The site on this bacterial toxin poses a mixed chemical problem. Its largely helical surface places greasy side chains beside acidic and other polar ones, so a nanobody must cover the former without stranding the latter away from water. All the structures and outcomes here are computational predictions, and none has been measured experimentally.

Target sequence: MSYRLSSKAEDDIIAIFIEDAREFGIKQAQKYHSLLSDVLDLLDKNLKLAQQRFEINPPVRIYPFQAHLIIYLIDTSNNILIVRVRPQREDWVNN

Starting nanobody: QVQLQESGGGLVQPGGSLRLSCAASGTSLSSFLNGWYRQAPGKERELVASIIRGDITLYAESVEGRFTISRDNVKNTLYLQMNSLKPEDTAMYYCRDFFSKSWGQGTQVTVSS

Structure prediction before any mutation:
């Protein structure tokens, strides 16, 4: 099984990479990206690892990873769609 | 999956130049985050250059000003122009889509007097 990234999730990951590269250099940015990618693979193998959040419409699952939240859905084909990757301090509900 | 084939390596004297190519077969390099890595014997692979959406470029300090990454979307090819080469640039060079988990065979660059 493979996961998919929404257009907004791709933009989120790019922003994280650029910010890390500018602050700490591309070696650190690549390291964080590699760890993030490993977590996405973990979720792809364990679809229900995070509990579903029904207070959000449509309901999503939220998995915390370091300084970010990974927000995802399980589609009707039992595949993961990564919806957003947002900073933990941000109010992402309105995005 | 995209299969990537690196080429353009070789033996070159210090101060010389090489242009590496990374051809994608069958599918586009439509991924928005691509990069060139290198691995010297006994060291970890390190990212030396990245290109974001075909235009934003970022470099490791060790190669900045000497290396230039570029992408040709029509030819589905990623390039690394390496100028002012130094012995410490000796390594196996790999290209990769940042979301891919696989590595190609790489292309060897050897900078030796």
């Amino acid at each position: 099984m493979s996961y998919r990234l929404s257009s907004k999730a791709e933009d989120d990951i790019i922003a994280i990479f650029i910010e890390d590269a500018r602050e700490f250099g591309i070696k650190q940015a690549q390291k964080y990206h590699s760890l993030l990618s490993d977590v996405l693979d973990l979720l792809d193998k364990n679809l229900k690892l995070a509990q579903q959040r029904f207070e959000i419409n449509p309901p999503v699952r939220i998995y915390p990873f370091q300084a970010h939240l990974i927000i995802y859905l399980i589609d009707t084909s039992n595949n993961i769609l990564i919806v957003r990757v947002r900073p933990q301090r941000e109010d992402w509900v309105n995005n | 999956q995209v299969q990537l084939q690196e080429s353009g390596g070789g033996l070159v004297q210090p101060g010389g130049s090489l242009r590496l190519s990374c051809a994608a077969s069958g599918t586009s390099l439509s991924s928005f985050l691509n990069g060139w890595y290198r691995q010297a014997p006994g060291k970890e692979r390190e990212l030396v250059a990245s290109i974001i959406r075909g235009d934003i470029t970022l470099y490791a300090e060790s190669v900045e000003g000497r290396f230039t990454i570029s992408r040709d979307n029509v030819k589905n090819t990623l390039y690394l122009q390496m100028n002012s080469l130094k012995p410490e640039d000796t390594a196996m060079y790999y290209c990769r889509d940042f979301f891919s988990k696989s590595w190609g065979q790489g292309t060897q660059v050897t900078v030796s007097s």

Residues are numbered sequentially along each chain, not by an antibody scheme. Changes are always in the binder, and each design is compared with the working design, the best so far.

## Design 1: I52T

In CDR2, I52 lies against target I14, F17 and I18. With threonine there, the design ranks higher and becomes the working design. T52 keeps I14 and I18 but gives up F17, while binder I56, L58 and F99 reach target I18, A21 and S37, respectively. The smaller side chain may let its neighbours settle closer.

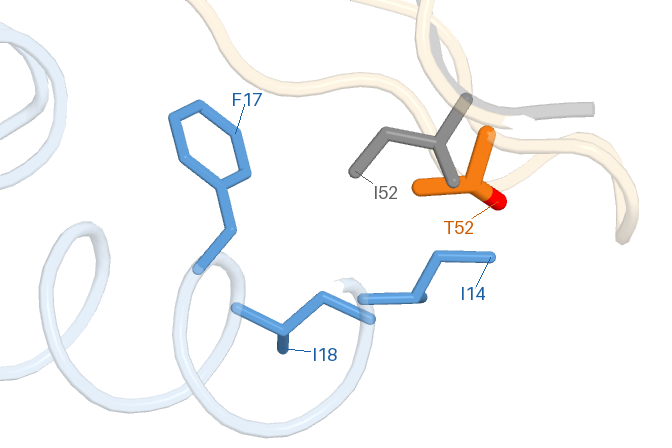
I52T beside target I14, F17 and I18, with the old side chain gray, the new one orange and target residues blue. Here and below, any dashes link polar atoms that lie close in one sampled model; the text goes by what most predictions agree on, which may be fewer bonds.

## Design 2: F32L

F32 in CDR1 now covers target L5, E10, I13 and I14. Leucine scores below it and is dropped. L32 makes no lasting contact, and several CDR2 contacts disappear too. Although hydrophobic, leucine probably lacks the reach and broad face of a ring.

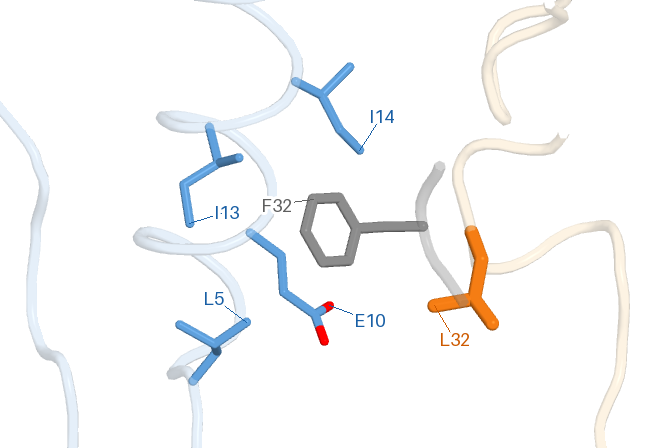
F32L with target L5, E10, I13 and I14.

## Design 3: K101T

K101 in CDR3 forms a hydrogen bond to target S37 and a salt bridge to D41. Predicted binding is greatly reduced with threonine, so lysine stays. T101 only grazes target M1. A short, neutral side chain cannot replace the charge pair, which likely explains the drop.

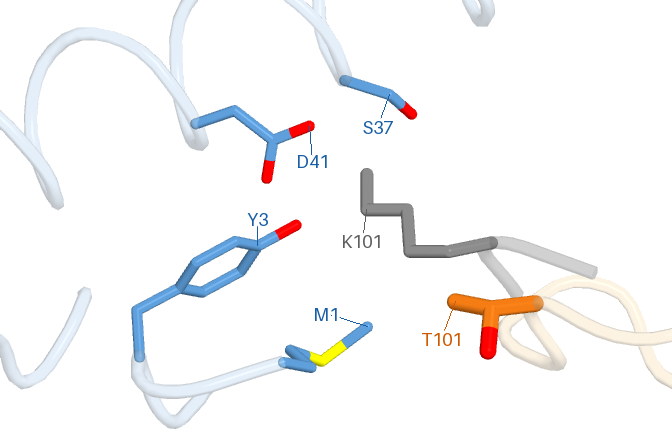
K101T with target M1, Y3, S37 and D41.

## Design 4: F32E

Glutamate replaces the ring that covers target L5, E10, I13 and I14. The modelled interface deteriorates, and F32 is retained. E32 finds no stable partner, plausibly because a carboxylate suits neither the hydrophobic residues nor the like charge of target E10.

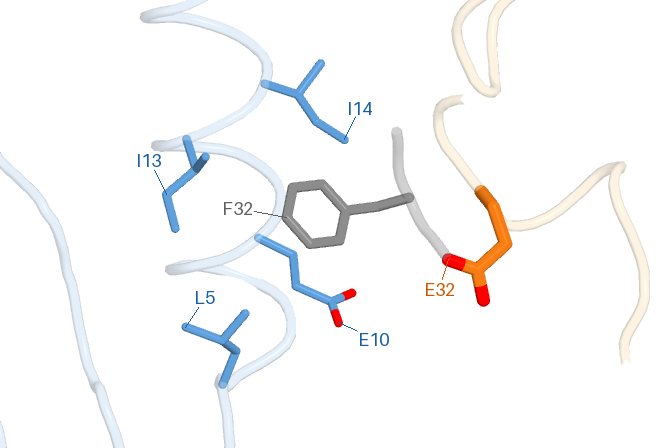
F32E with target L5, E10, I13 and I14.

## Design 5: L33M+F98L+F99W

Binder L33 in CDR1 and F98 in CDR3 both touch target F17, while F99 rests on target I13, H33, L36, S37 and L40. The design scores above the working design, and all three changes are carried forward.

M33 adds target I14 and H33 to its contacts, and L98 still meets F17. W99 keeps the old ring's partners and gains a hydrogen bond to target Y3, which its indole NH makes possible. Elsewhere, binder Y37 gains a hydrogen bond to target Q30, while L47 and K101 each lose one. Wider coverage may help, but this design cannot apportion the credit.

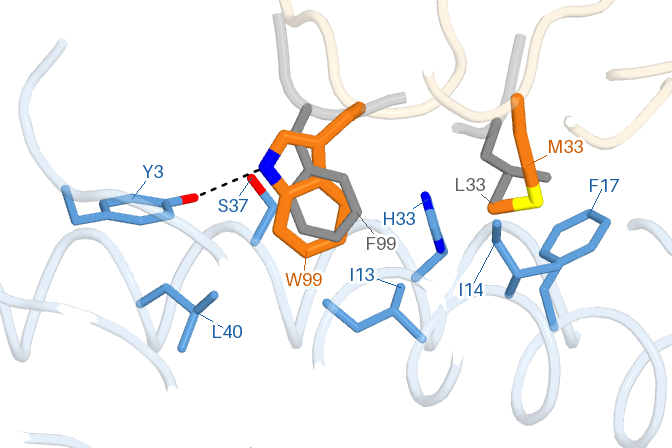
F99W and L33M with target Y3, I13, I14, F17, H33, S37 and L40.

## Design 6: F32Y

This change adds a hydroxyl to the ring lying on target L5, E10, I13 and I14. Predicted binding improves, and Y32 joins the working design. It gives up L5 and I13, keeps E10 and I14, and both contacts and hydrogen-bonds to target H33. Tyrosine seems to suit this spot by combining an aromatic face with a polar tip.

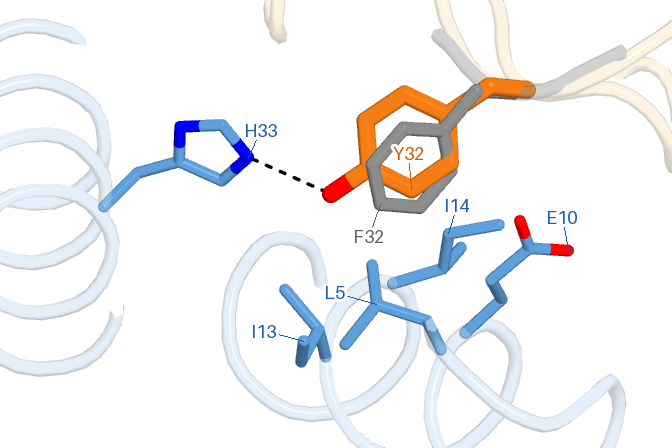
F32Y with target L5, E10, I13, I14 and H33.

## Design 7: K101N

At this stage K101 holds only its salt bridge to target D41. Asparagine ranks far lower and is discarded. N101 has no persistent contact, and binder L47 loses its packing on target F17 and Q30. As with threonine, polarity appears to be a poor substitute for length and positive charge.

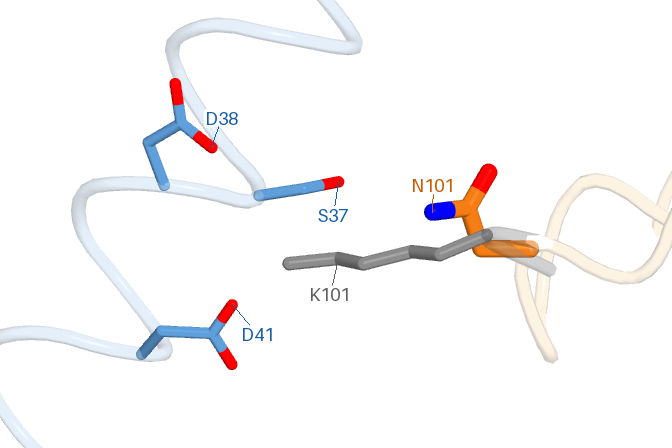
K101N near target S37, D38 and D41.

## Design 8: Y32H+I56R+L98S

Binder Y32 contacts target E10, I14 and H33, I56 in CDR2 touches I18, and L98 touches F17. The combination scores far below the working design and is set aside. The model cannot place this binder reliably, so there are no new contacts to interpret. Making three packing residues more polar may be too much, but none can be singled out.

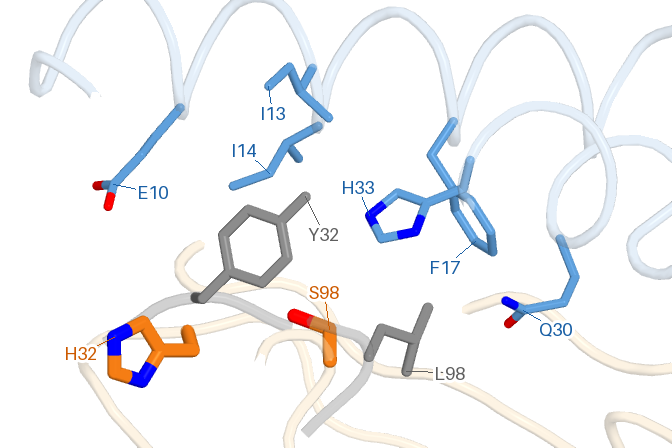
Y32H and L98S, laid onto the earlier design's pose, with target E10, I13, I14, F17, Q30 and H33.

## Design 9: Y32W+I56Q+Y59V

Binder Y32 hydrogen-bonds to target H33, I56 rests on I18, and Y59 in CDR2 only brushes I26. The design ranks lower, leaving the working design as it is. W32 covers target L5, E10, I13 and I14 without the H33 bond, while Q56 and V59 keep their predecessors' contacts. Binder W99 loses its packing on target Y3 and L5. The bulkier ring may displace it, though the other changes could contribute.

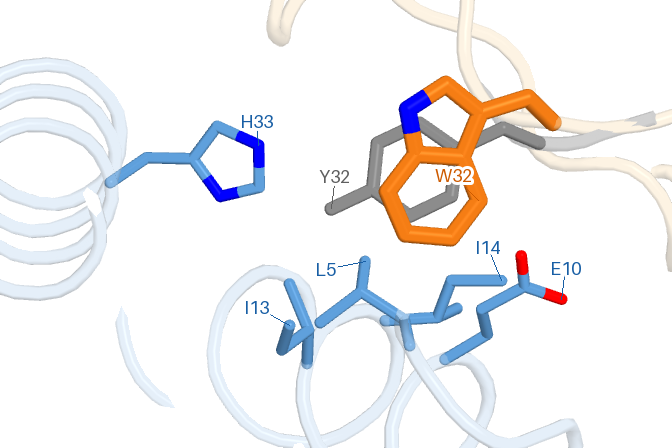
Y32W with target L5, E10, I13, I14 and H33.

## Design 10: M33K

Binder M33 sits on target I14 and F17. With lysine, the modelled interface deteriorates sharply, so methionine remains. The nanobody adopts a different pose, in which K33 pairs with target D20 and touches target F24, Y32 and A67. The original hydrophobic spot probably cannot accommodate a charge, and the new salt bridge is no sign of progress.

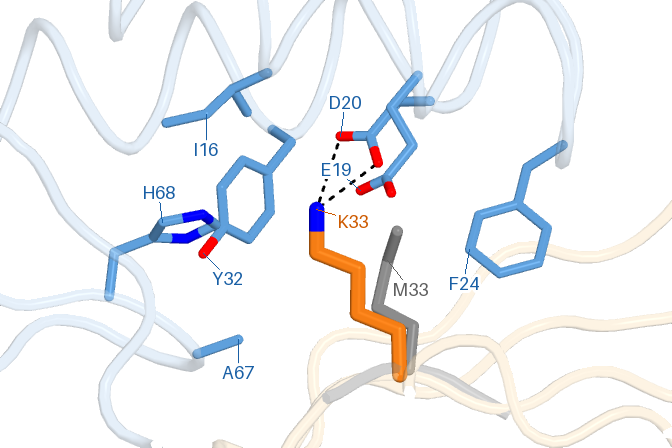
M33K, with the old binder laid onto the new pose, among target D20, F24, Y32 and A67.

## Design 11: Y32K+I56V+L58F

Binder Y32 engages target E10, I14 and H33, I56 touches I18, and L58 in CDR2 spans F17, I18 and A21. Predicted binding is reduced, and none of the changes is kept. K32 has no steady partner despite the nearby target E10, and V56 merely skims R22. F58 leaves F17 and lies on I18, A21, R22 and I26. Losing the ring at 32 is a plausible cause, but it is not isolated here.

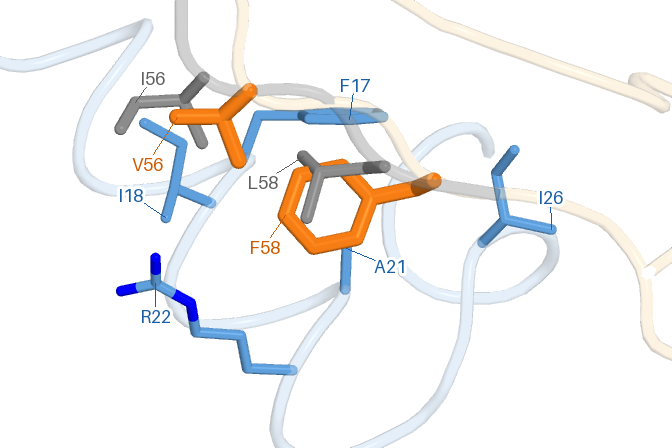
L58F and I56V with target F17, I18, A21, R22 and I26.

## Design 12: M33L

This change restores the starting leucine where methionine contacts target I14 and F17. The design scores below the working design, so M33 stays. L33 touches only F17. Methionine's longer, flexible chain apparently bridges the two residues better, which suggests that it contributed to the gain in design 5.

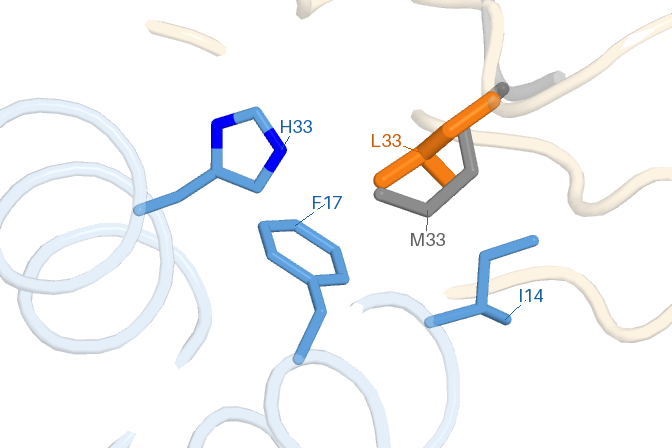
M33L with target I14, F17 and H33.

## Design 13: R53H

R53 in CDR2 forms salt bridges to target E10 and D11, hydrogen-bonds to the S7 backbone and leans on I14. Histidine ranks lower and is not adopted. H53 sustains none of these contacts, probably because it is shorter and mostly uncharged at neutral pH.

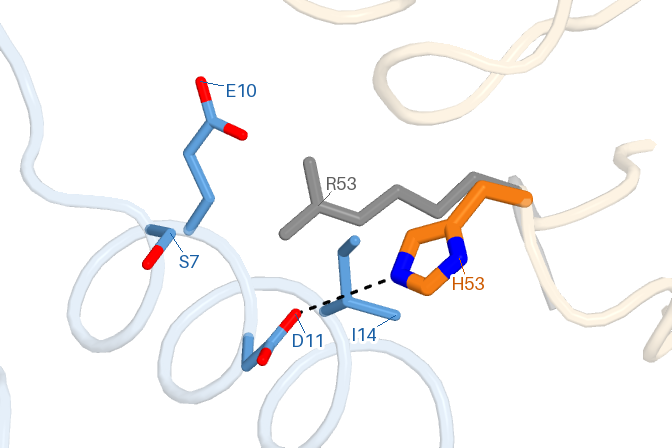
R53H with target S7, E10, D11 and I14.

## Design 14: I56E+L98Q+W99H

Binder I56 touches target I18, and L98 touches F17. W99 hydrogen-bonds to target Y3 and packs against Y3, L5, I13, H33, S37 and L40. Predicted binding falls steeply, and the combination is dropped. E56 still meets I18, but Q98 only grazes target H33, and H99 trades the tryptophan's whole network for a hydrogen bond to E10. Binder Y32 also loses target H33. Lost hydrophobic coverage in CDR3 is a likely cause, though the three effects cannot be separated.

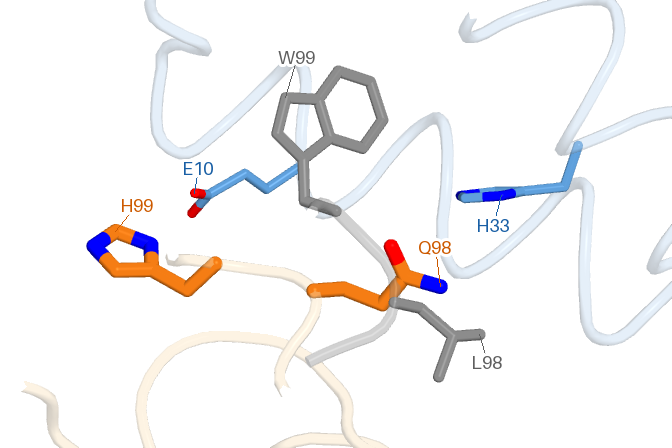
W99H and L98Q, with the old binder laid onto the new pose, near target E10 and H33.

## Design 15: W99T

Here W99 alone is replaced, at its seat on target Y3, L5, I13, H33, S37 and L40. The modelled interface deteriorates, and tryptophan is retained. T99 scarcely reaches target H33 and has no bond to Y3. It seems too small to fill this broad patch.

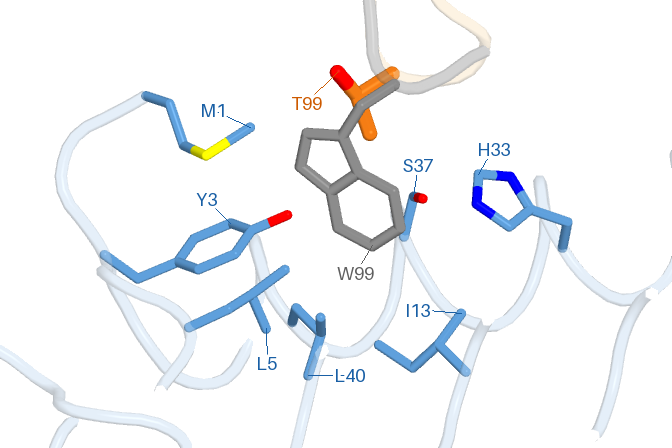
W99T with target Y3, L5, I13, H33, S37 and L40.

## Design 16: Y59N

Binder Y59 makes only glancing contact with target I26. Asparagine leaves predicted binding essentially unchanged, and the working design keeps tyrosine. N59 brushes I26 just as lightly, suggesting little interaction to lose.

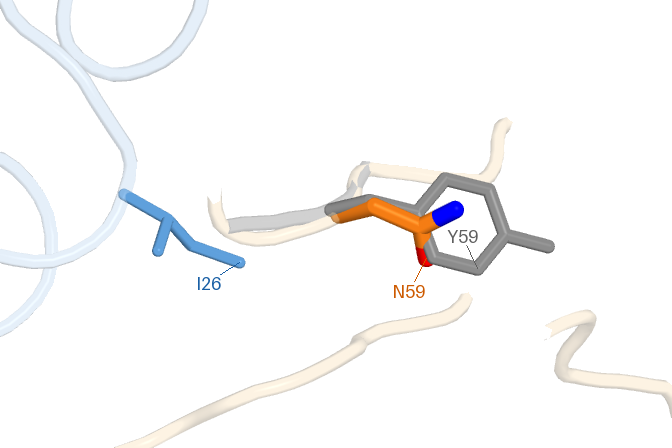
Y59N beside target I26.

## Design 17: Y59R

Arginine now replaces the same tyrosine at the edge of target I26. The design ranks about level, and Y59 again stays. R59 hardly touches I26, and binder Y32 loses its packing on target H33 at no evident cost. Position 59 appears tolerant of both size and charge.

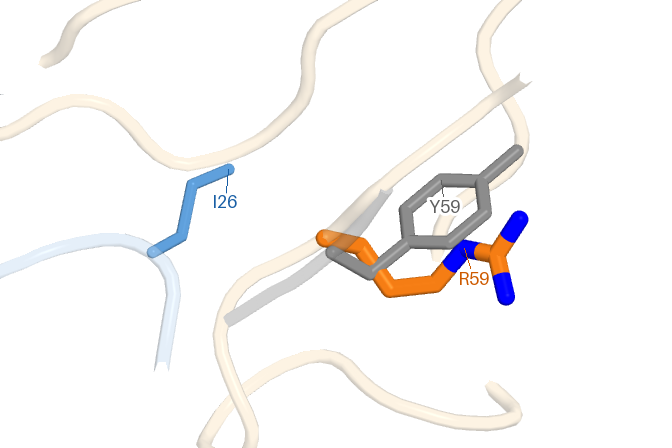
Y59R beside target I26.

## What the target asks of a binder

The best design overall is design 6, which carries F32Y+L33M+I52T+F98L+F99W. It ranks far above the start, and its interface is predicted with confidence.

Final nanobody: QVQLQESGGGLVQPGGSLRLSCAASGTSLSSYMNGWYRQAPGKERELVASITRGDITLYAESVEGRFTISRDNVKNTLYLQMNSLKPEDTAMYYCRDLWSKSWGQGTQVTVSS

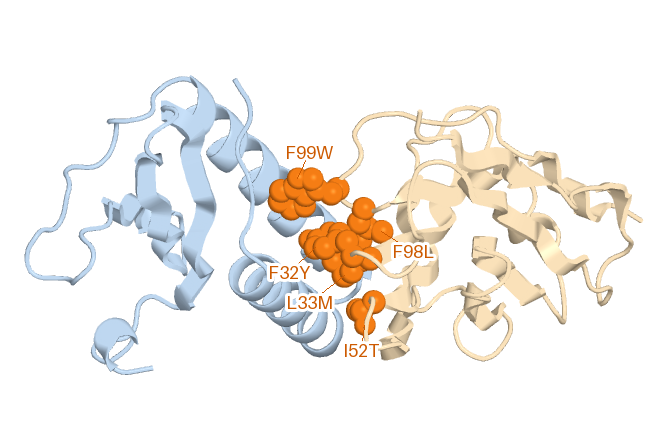
The final complex, with the target pale blue, the binder pale orange and side chains that differ from the start shown as orange spheres.

The predictions favor close hydrophobic coverage of target I14, F17 and I18. On the binder, that means methionine at 33 and threonine rather than isoleucine at 52. Binder L47, I56, L58 and L98 complete the cover, although none is varied alone. Aromatic rings are favored at two positions: tyrosine at 32, bonded to target H33, and tryptophan at 99, filling the patch around target Y3, I13 and L40.

Long, positive side chains are favored opposite the acids, with binder R53 facing target E10 and D11, and K101 facing D41. Position 59 offers little to gain or lose. The models argue against shortening and neutralizing those two basic residues, removing the ring at 32 or 99, putting a charge at 32 or 33, and making several packing residues polar at once.